User: The target is the flagellar transcriptional regulator FlhD from Burkholderia mallei.

Target sequence: MSATSEMLAEINEVNLSYLLLAQRLLREDKAMGMFRMGISEELADVLVNLTLAQTVKLAASNQMLCRFRFDDHALLSSLADKGRSSAVSHAHSAILMAGQPVESLR

Starting nanobody, numbered sequentially along the chain: QVQLQESGGGLVQAGGSLRLSCAASGRTDDIFRMGWYRQAPGKEREFVATINVLGRTLYADSVKGRFTISRDNAKNTVYLQMNSLKPEDTAVYYCAAALRFIPGPGTRVSDMDYWGQGTQVTVSS

The two are predicted to dock like this:
Amino acid sequence: MSATSEMLAEINEVNLSYLLLAQRLLREDKAMGMFRMGISEELADVLVNLTLAQTVKLAASNQMLCRFRFDDHALLSSLADKGRSSAVSHAHSAILMAGQPVESLR
Amino acid sequence: QVQLQESGGGLVQAGGSLRLSCAASGRTDDIFRMGWYRQAPGKEREFVATINVLGRTLYADSVKGRFTISRDNAKNTVYLQMNSLKPEDTAVYYCAAALRFIPGPGTRVSDMDYWGQGTQVTVSS
Repeated sequence: MSATSEMLAEINEVNLSYLLLAQRLLREDKAMGMFRMGISEELADVLVNLTLAQTVKLAASNQMLCRFRFDDHALLSSLADKGRSSAVSHAHSAILMAGQPVESLR
Repeated sequence: QVQLQESGGGLVQAGGSLRLSCAASGRTDDIFRMGWYRQAPGKEREFVATINVLGRTLYADSVKGRFTISRDNAKNTVYLQMNSLKPEDTAVYYCAAALRFIPGPGTRVSDMDYWGQGTQVTVSS
């Protein structure tokens, strides 16, 4: 099996795990499940009612079904800088966050 | 619960072929991986091949290219096509099923929740 085929199989398996977890969260507590998954009630109603066969078909996508919930580059960049001098890292993070919301994580 | 029934074992000459079948019954909606394991006299049970609900297959190095695992979802049945058999393949072959989806390689004996009774495969030289 080629490296590309292995990565696609891994994507499909992550998708299946994601869908099964979503169903479990929604069945346990619908409002909390919607909050944790970041999904609308309409989508939650669809997901919770999928059969295993339907869930497996949906998971067999060559794309990740889950997405980053936010795109605040400044916050993510700040986390990547931890472990260096604390004082320097905090100053750099404050400057980046204050300066450029368009290309920075908030 | 799940019950697993193997069939297709027997005696075959070296170089020959056999096809093993394993039918699952009971609460089969929870089966996420099925596979074949084997145990030769005096040895520990070892992994042969698995297939998961998404169709991903894994094989022991000793059988790659000779054995093929496949699945008929409508019948809840898995098959092991064994070609180019060697005397070293002589063992009791067990079907196994896992009831939780765990991504990645779940090929260890301890990863399996249910086992069949086993079917003897004997390869004569």

Expert: All structures and binding outcomes here are computed predictions, not measurements.

User: Say we engineer L54N and R56H into the binder. Gain, loss, or no real change?

Expert: These CDR2 residues have no reliable contacts, as the starting design lacks a convincing placement on the target. No real change is predicted. With the polar amide and imidazole, placement is still uncertain, so the start remains our reference, the design each step builds on.

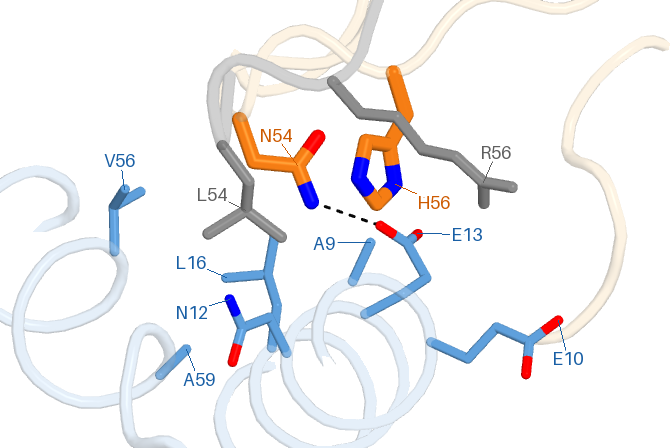
Binder edits L54N and R56H, old side chains gray and new ones orange, with target residues including N12, E13 and L16 in blue. Dashes in these pictures mark polar contacts in a single prediction; the text follows the consensus of the predictions, so the two can differ.

User: What would you expect R56T to do to binding?

Expert: R56 has no dependable partner, and the edit probably does nothing. The short, neutral threonine leaves the modelled pose unresolved, and the reference stays.

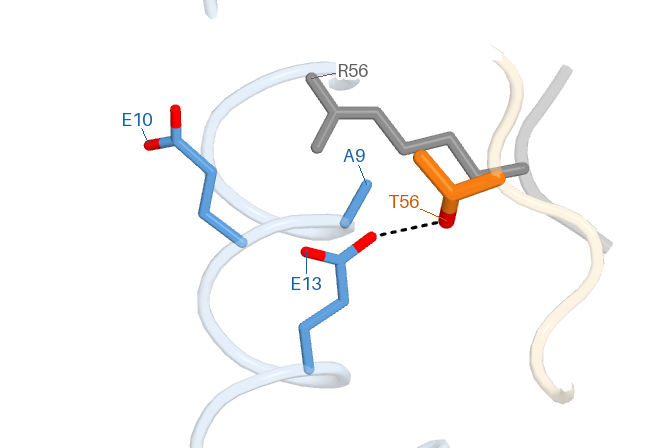
Binder edit R56T with target A9, E10 and E13.

User: Is R56Y an upgrade?

Expert: Against the same unplaced arginine, it is more of a predicted sidegrade. Tyrosine offers a ring for packing, but no trustworthy pose emerges, so it is dropped.

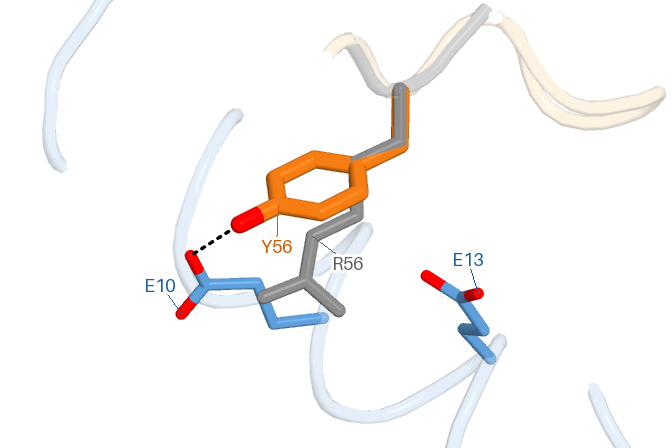
R56Y with target E10 and E13, the old binder overlaid on the new pose.

User: Would F101M be a step backward?

Expert: F101, in CDR3, has no assignable contacts, and the prediction is more like standing still. A flexible chain in place of the ring leaves the docking uncertain. F101 stays.

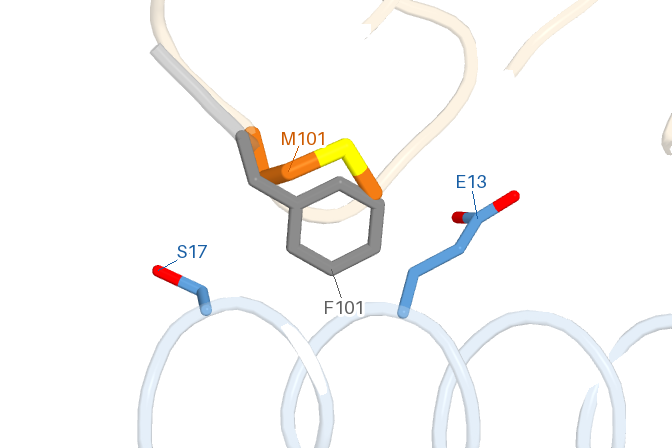
F101M with target E13 and S17, the old binder overlaid on the new pose.

User: Say we introduce V53L and R56W. Gain, loss, or neither?

Expert: Neither old residue has an established partner, and no real change is predicted. More hydrophobic bulk in CDR2 does not settle the pose, so the start is still the reference.

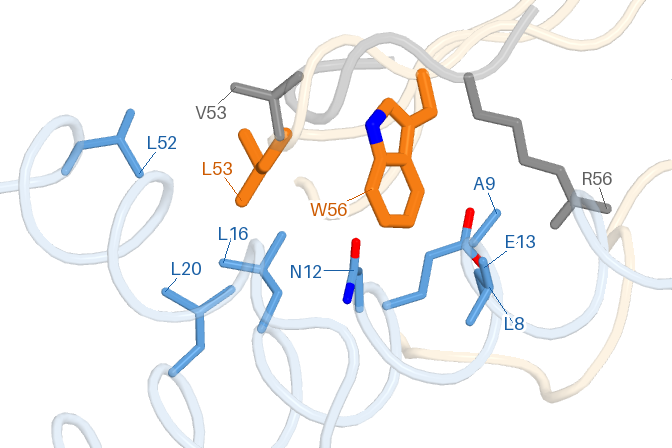
Binder edits V53L and R56W with target residues including A9, E13, L16 and L52.

User: What should F32M with L58F do to binding, if anything?

Expert: F32 in CDR1 and L58 in CDR2 likewise lack reliable contacts. The pair is predicted to strengthen binding greatly and becomes the reference. A credible pose appears, with M32 against target L20 and L52, and F58 grazing target E13. Flexible methionine may fit those leucines better than a rigid ring, but the edits come together, so neither can take sole credit.

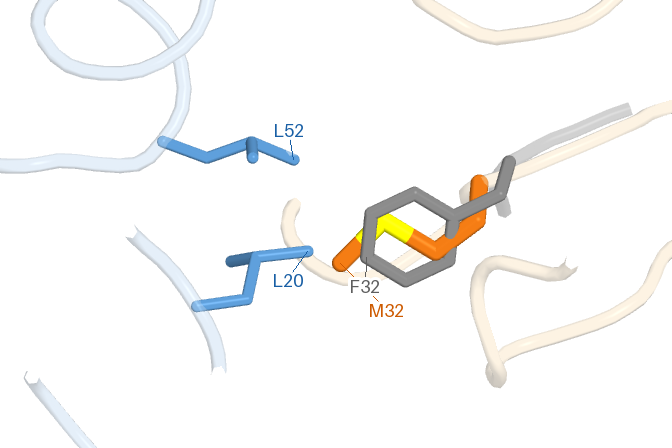
Binder edit F32M with target L20 and L52.

User: Is M32V an upgrade?

Expert: M32 rests on target L20 and L52. Valine is a predicted sidegrade and is not kept. It retains only the target L52 contact. Elsewhere, binder P103 settles against target S17, binder R56 leaves target A9, and binder R100 nears the like-charged target R24. A smaller hydrophobic residue seems sufficient here.

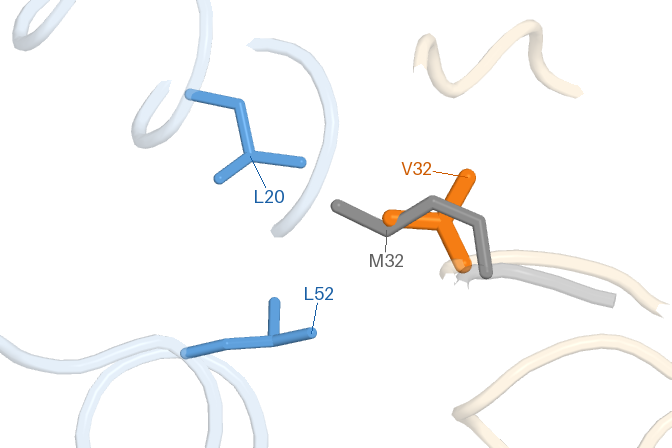
Binder edit M32V with target L20 and L52.

User: Would D29T with D30E be a step backward?

Expert: Both CDR1 aspartates only brush target L52. The prediction amounts to standing still, and the reference holds. T29 keeps that light touch, while E30 has no lasting contact. Binder V53 gains packing with target L52, and binder R56 loses its salt bridge to target E6. The edited positions may be too peripheral to matter much.

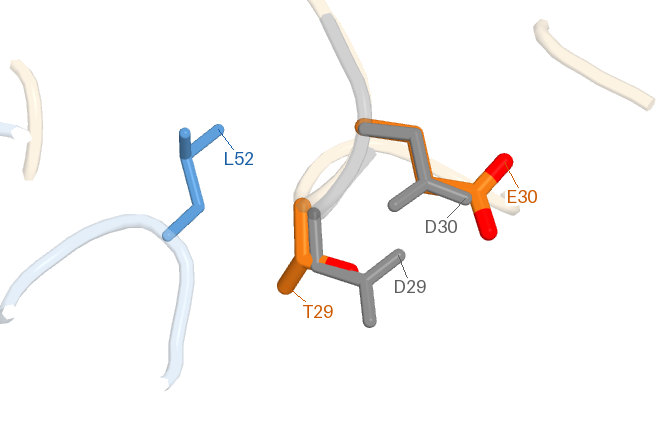
Binder edits D29T and D30E with target L52.

User: Say we engineer in P103R. Gain, loss, or no real change?

Expert: P103, in CDR3, lightly touches target E13 and S17. This is a predicted gain, and it becomes the reference. R103 packs along target E13, V14 and S17. Its longer side chain probably covers more of the helix, and its positive charge may suit the acidic surroundings, though no salt bridge is modelled for it.

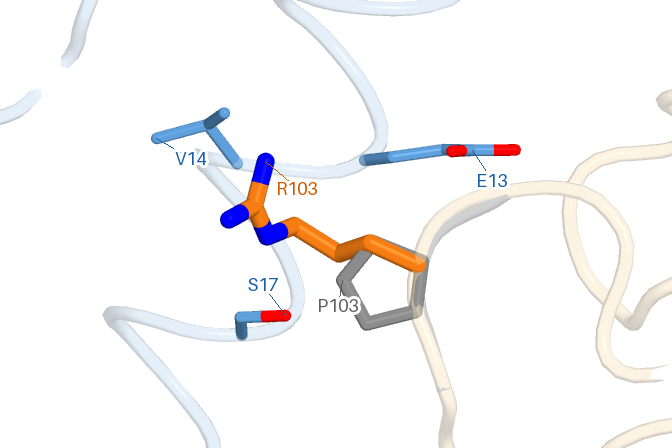
Binder edit P103R with target E13, V14 and S17.

User: What would you expect from N52I with F101V?

Expert: Binder N52, in CDR2, hydrogen-bonds to target E13, while F101 lies across target E13, L16, S17 and L20. The pair is expected to weaken binding severely and is discarded. The binder no longer has a credible placement. Isoleucine's side chain cannot hydrogen-bond, and valine covers much less surface than phenylalanine, so either or both could be responsible.

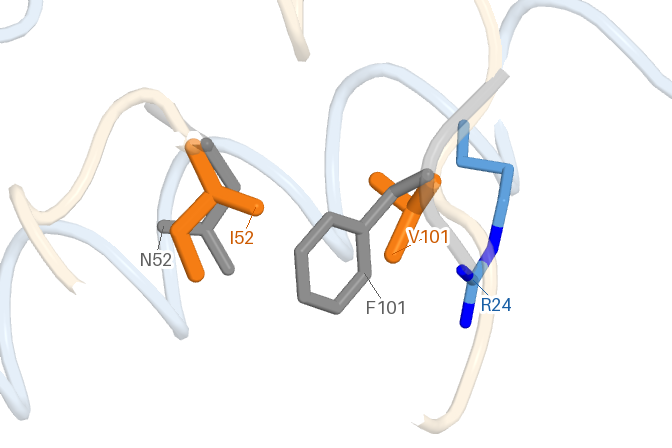
N52I and F101V with target R24, the old binder overlaid on the new pose.

User: Is T57I an upgrade?

Expert: T57, in CDR2, makes no persistent contact with the target. Yes, a slight predicted upgrade, and it joins the reference. I57 has no stable partner either, so the contacts do not explain the gain.

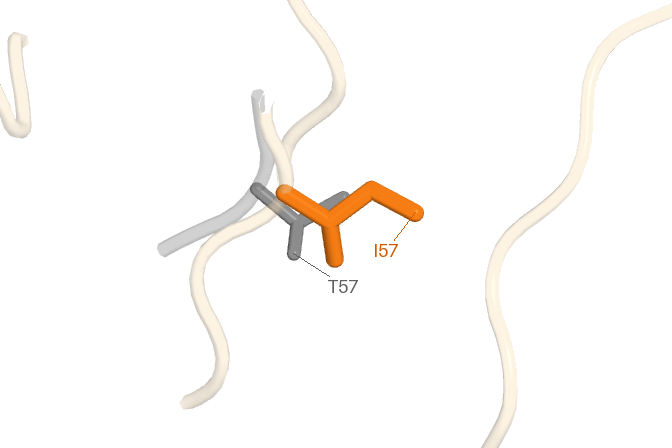
Binder edit T57I, with no target residue near enough to draw.

User: Would A98G with R103P be a step backward?

Expert: In CDR3, A98 has no regular target contact, while R103 lies along target E13, V14 and S17. Yes, predicted binding worsens, and the reference stays. G98 gains no contact, and P103 only skims target E13 and S17. Lost packing is a plausible cause, although glycine could also loosen the loop, and this step cannot separate them.

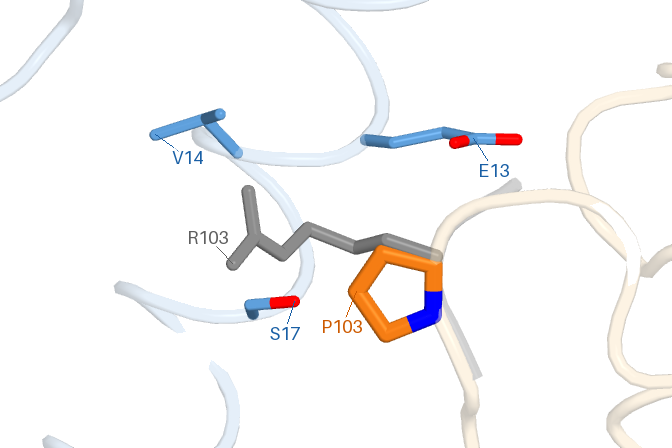
Binder edit R103P with target E13, V14 and S17.

User: Say we put in R56E. Gain, loss, or neither?

Expert: Binder R56 now forms salt bridges with target E6 and E13 and packs against target A9 and E13. A large loss is predicted, so arginine stays. E56 still meets target E13, but sets negative charge beside negative charge. Binder N52 also loses its hydrogen bond to that glutamate, and binder F101 its packing with target S17. Repulsion in place of attraction probably disturbs the surrounding interface.

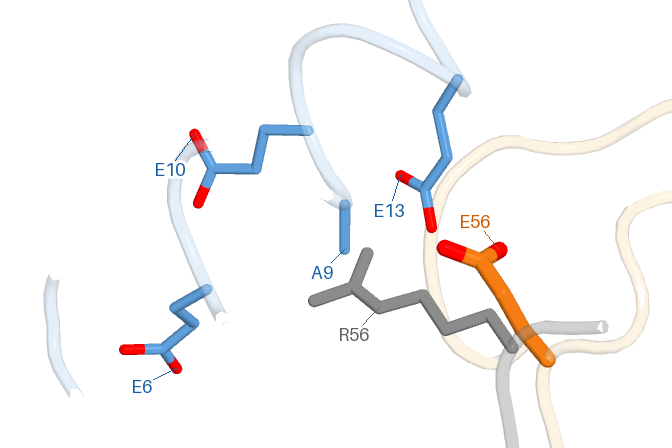
Binder edit R56E with target E6, A9, E10 and E13.

User: What would L54I do to binding, if anything?

Expert: L54 nestles against target N12, E13 and L16. The edit is predicted to weaken binding sharply and is dropped. I54 touches the same residues, while binder R56 trades its salt bridge with target E6 for one with target E10. Those contacts hardly explain so large a loss. Isoleucine branches closer to the backbone, which may spoil a close fit.

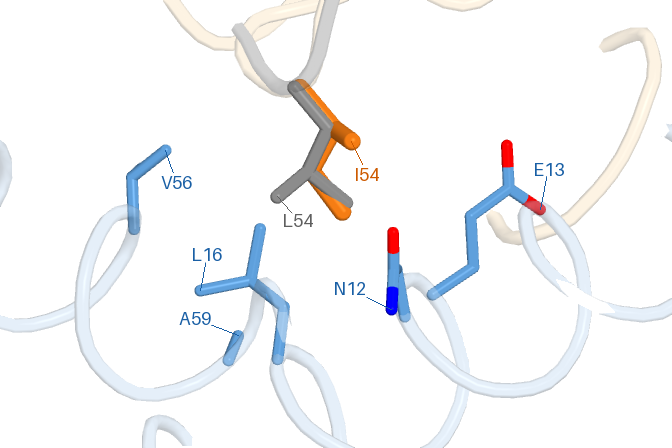
Binder edit L54I with target N12, E13, L16, V56 and A59.

User: Is R103P alone an upgrade?

Expert: R103 covers target E13, V14 and S17. No, proline is a predicted downgrade, and the reference holds. P103 makes only glancing contact with target E13 and S17, and binder V53 loses its packing with target L52. The reversal thus costs something even without A98G, supporting the idea that arginine's reach matters.

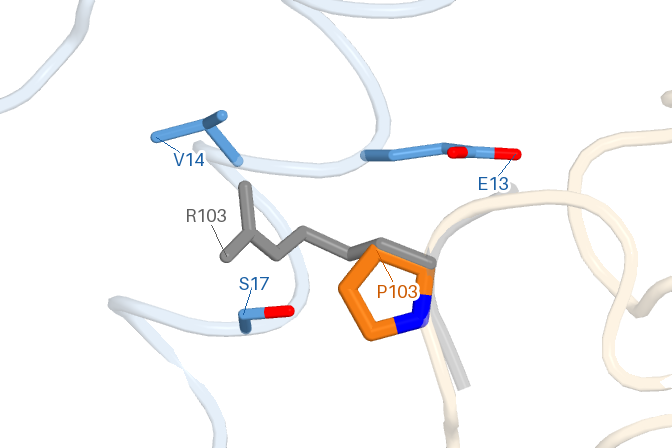
Binder edit R103P with target E13, V14 and S17.

User: Would R56N be a step backward?

Expert: R56 pairs with the charges of target E6 and E13 and leans on target A9 and E13. Yes, predicted binding worsens, though less than with R56E, and the edit is not kept. N56 hydrogen-bonds to and packs against target E13, but the salt bridges are gone, and binder R100 approaches the positive target R24. In this pose, the acidic patch seems to prefer positive to neutral, and neutral to negative.

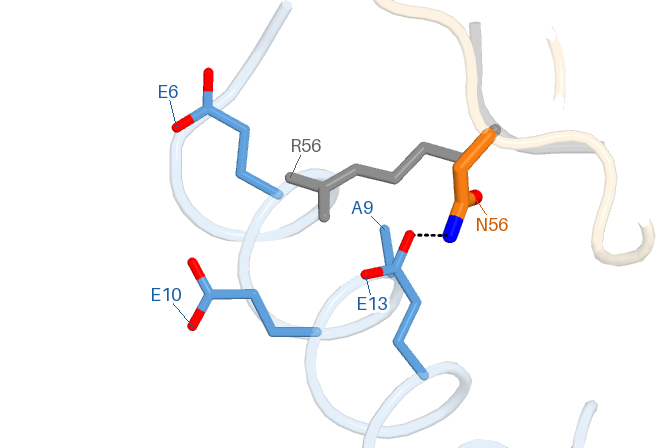
Binder edit R56N with target E6, A9, E10 and E13.

User: Say we make T107V. Gain, loss, or no real change?

Expert: T107, in CDR3, has no sustained target contact. No real change is predicted, and threonine stays. V107 also finds no partner, which probably explains why swapping a hydroxyl for a methyl matters little, although binder V53 slips off target L52.

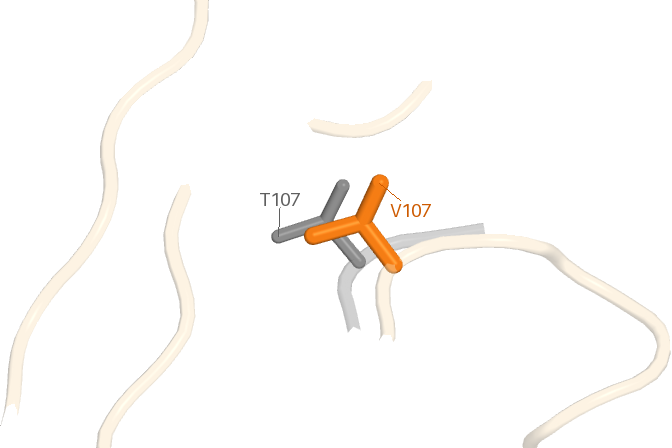
Binder edit T107V, with no target residue near enough to draw.

User: Which design comes out best, and what does this target want from a binder?

Expert: The best carries F32M, T57I, L58F and P103R. It is predicted to bind far better than the start, with moderate confidence in the modelled interface.

Final sequence: QVQLQESGGGLVQAGGSLRLSCAASGRTDDIMRMGWYRQAPGKEREFVATINVLGRIFYADSVKGRFTISRDNAKNTVYLQMNSLKPEDTAVYYCAAALRFIRGPGTRVSDMDYWGQGTQVTVSS

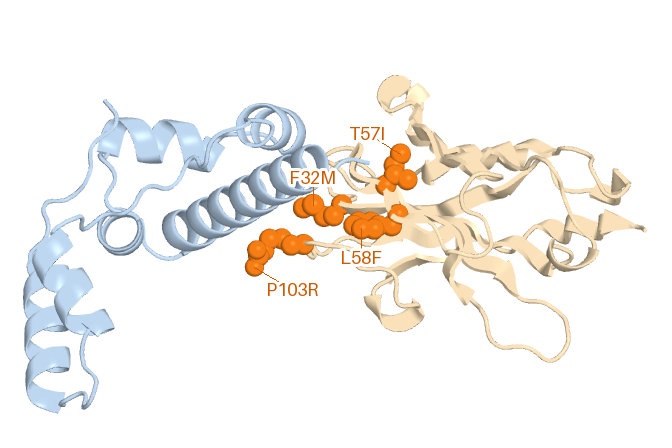
The whole final complex, target pale blue and binder pale orange, with side chains that differ from the start as orange spheres.

The predictions favor a binder that surrounds target E13 and covers the hydrophobic helical surface nearby. On the acidic side, they favor a long, positive side chain at binder position 56, where arginine bridges to target E6 and E13. Binder N52 and the backbone of G104 supply hydrogen bonds to target E13, while binder R103 reaches along target E13, V14 and S17.

For packing, they favor leucine at binder position 54, against target N12, E13 and L16. The ring of binder F101 spans target E13, L16, S17 and L20, and binder V53 meets target L52 and V56. Binder position 32 accepts methionine or valine against target L52. Binder I57 brings a small, unexplained benefit, and the contribution of F58 is never isolated.

The predictions argue against removing or, above all, reversing the charge at binder position 56, putting isoleucine at 54, returning to proline at 103, and giving up the N52 amide and F101 ring together.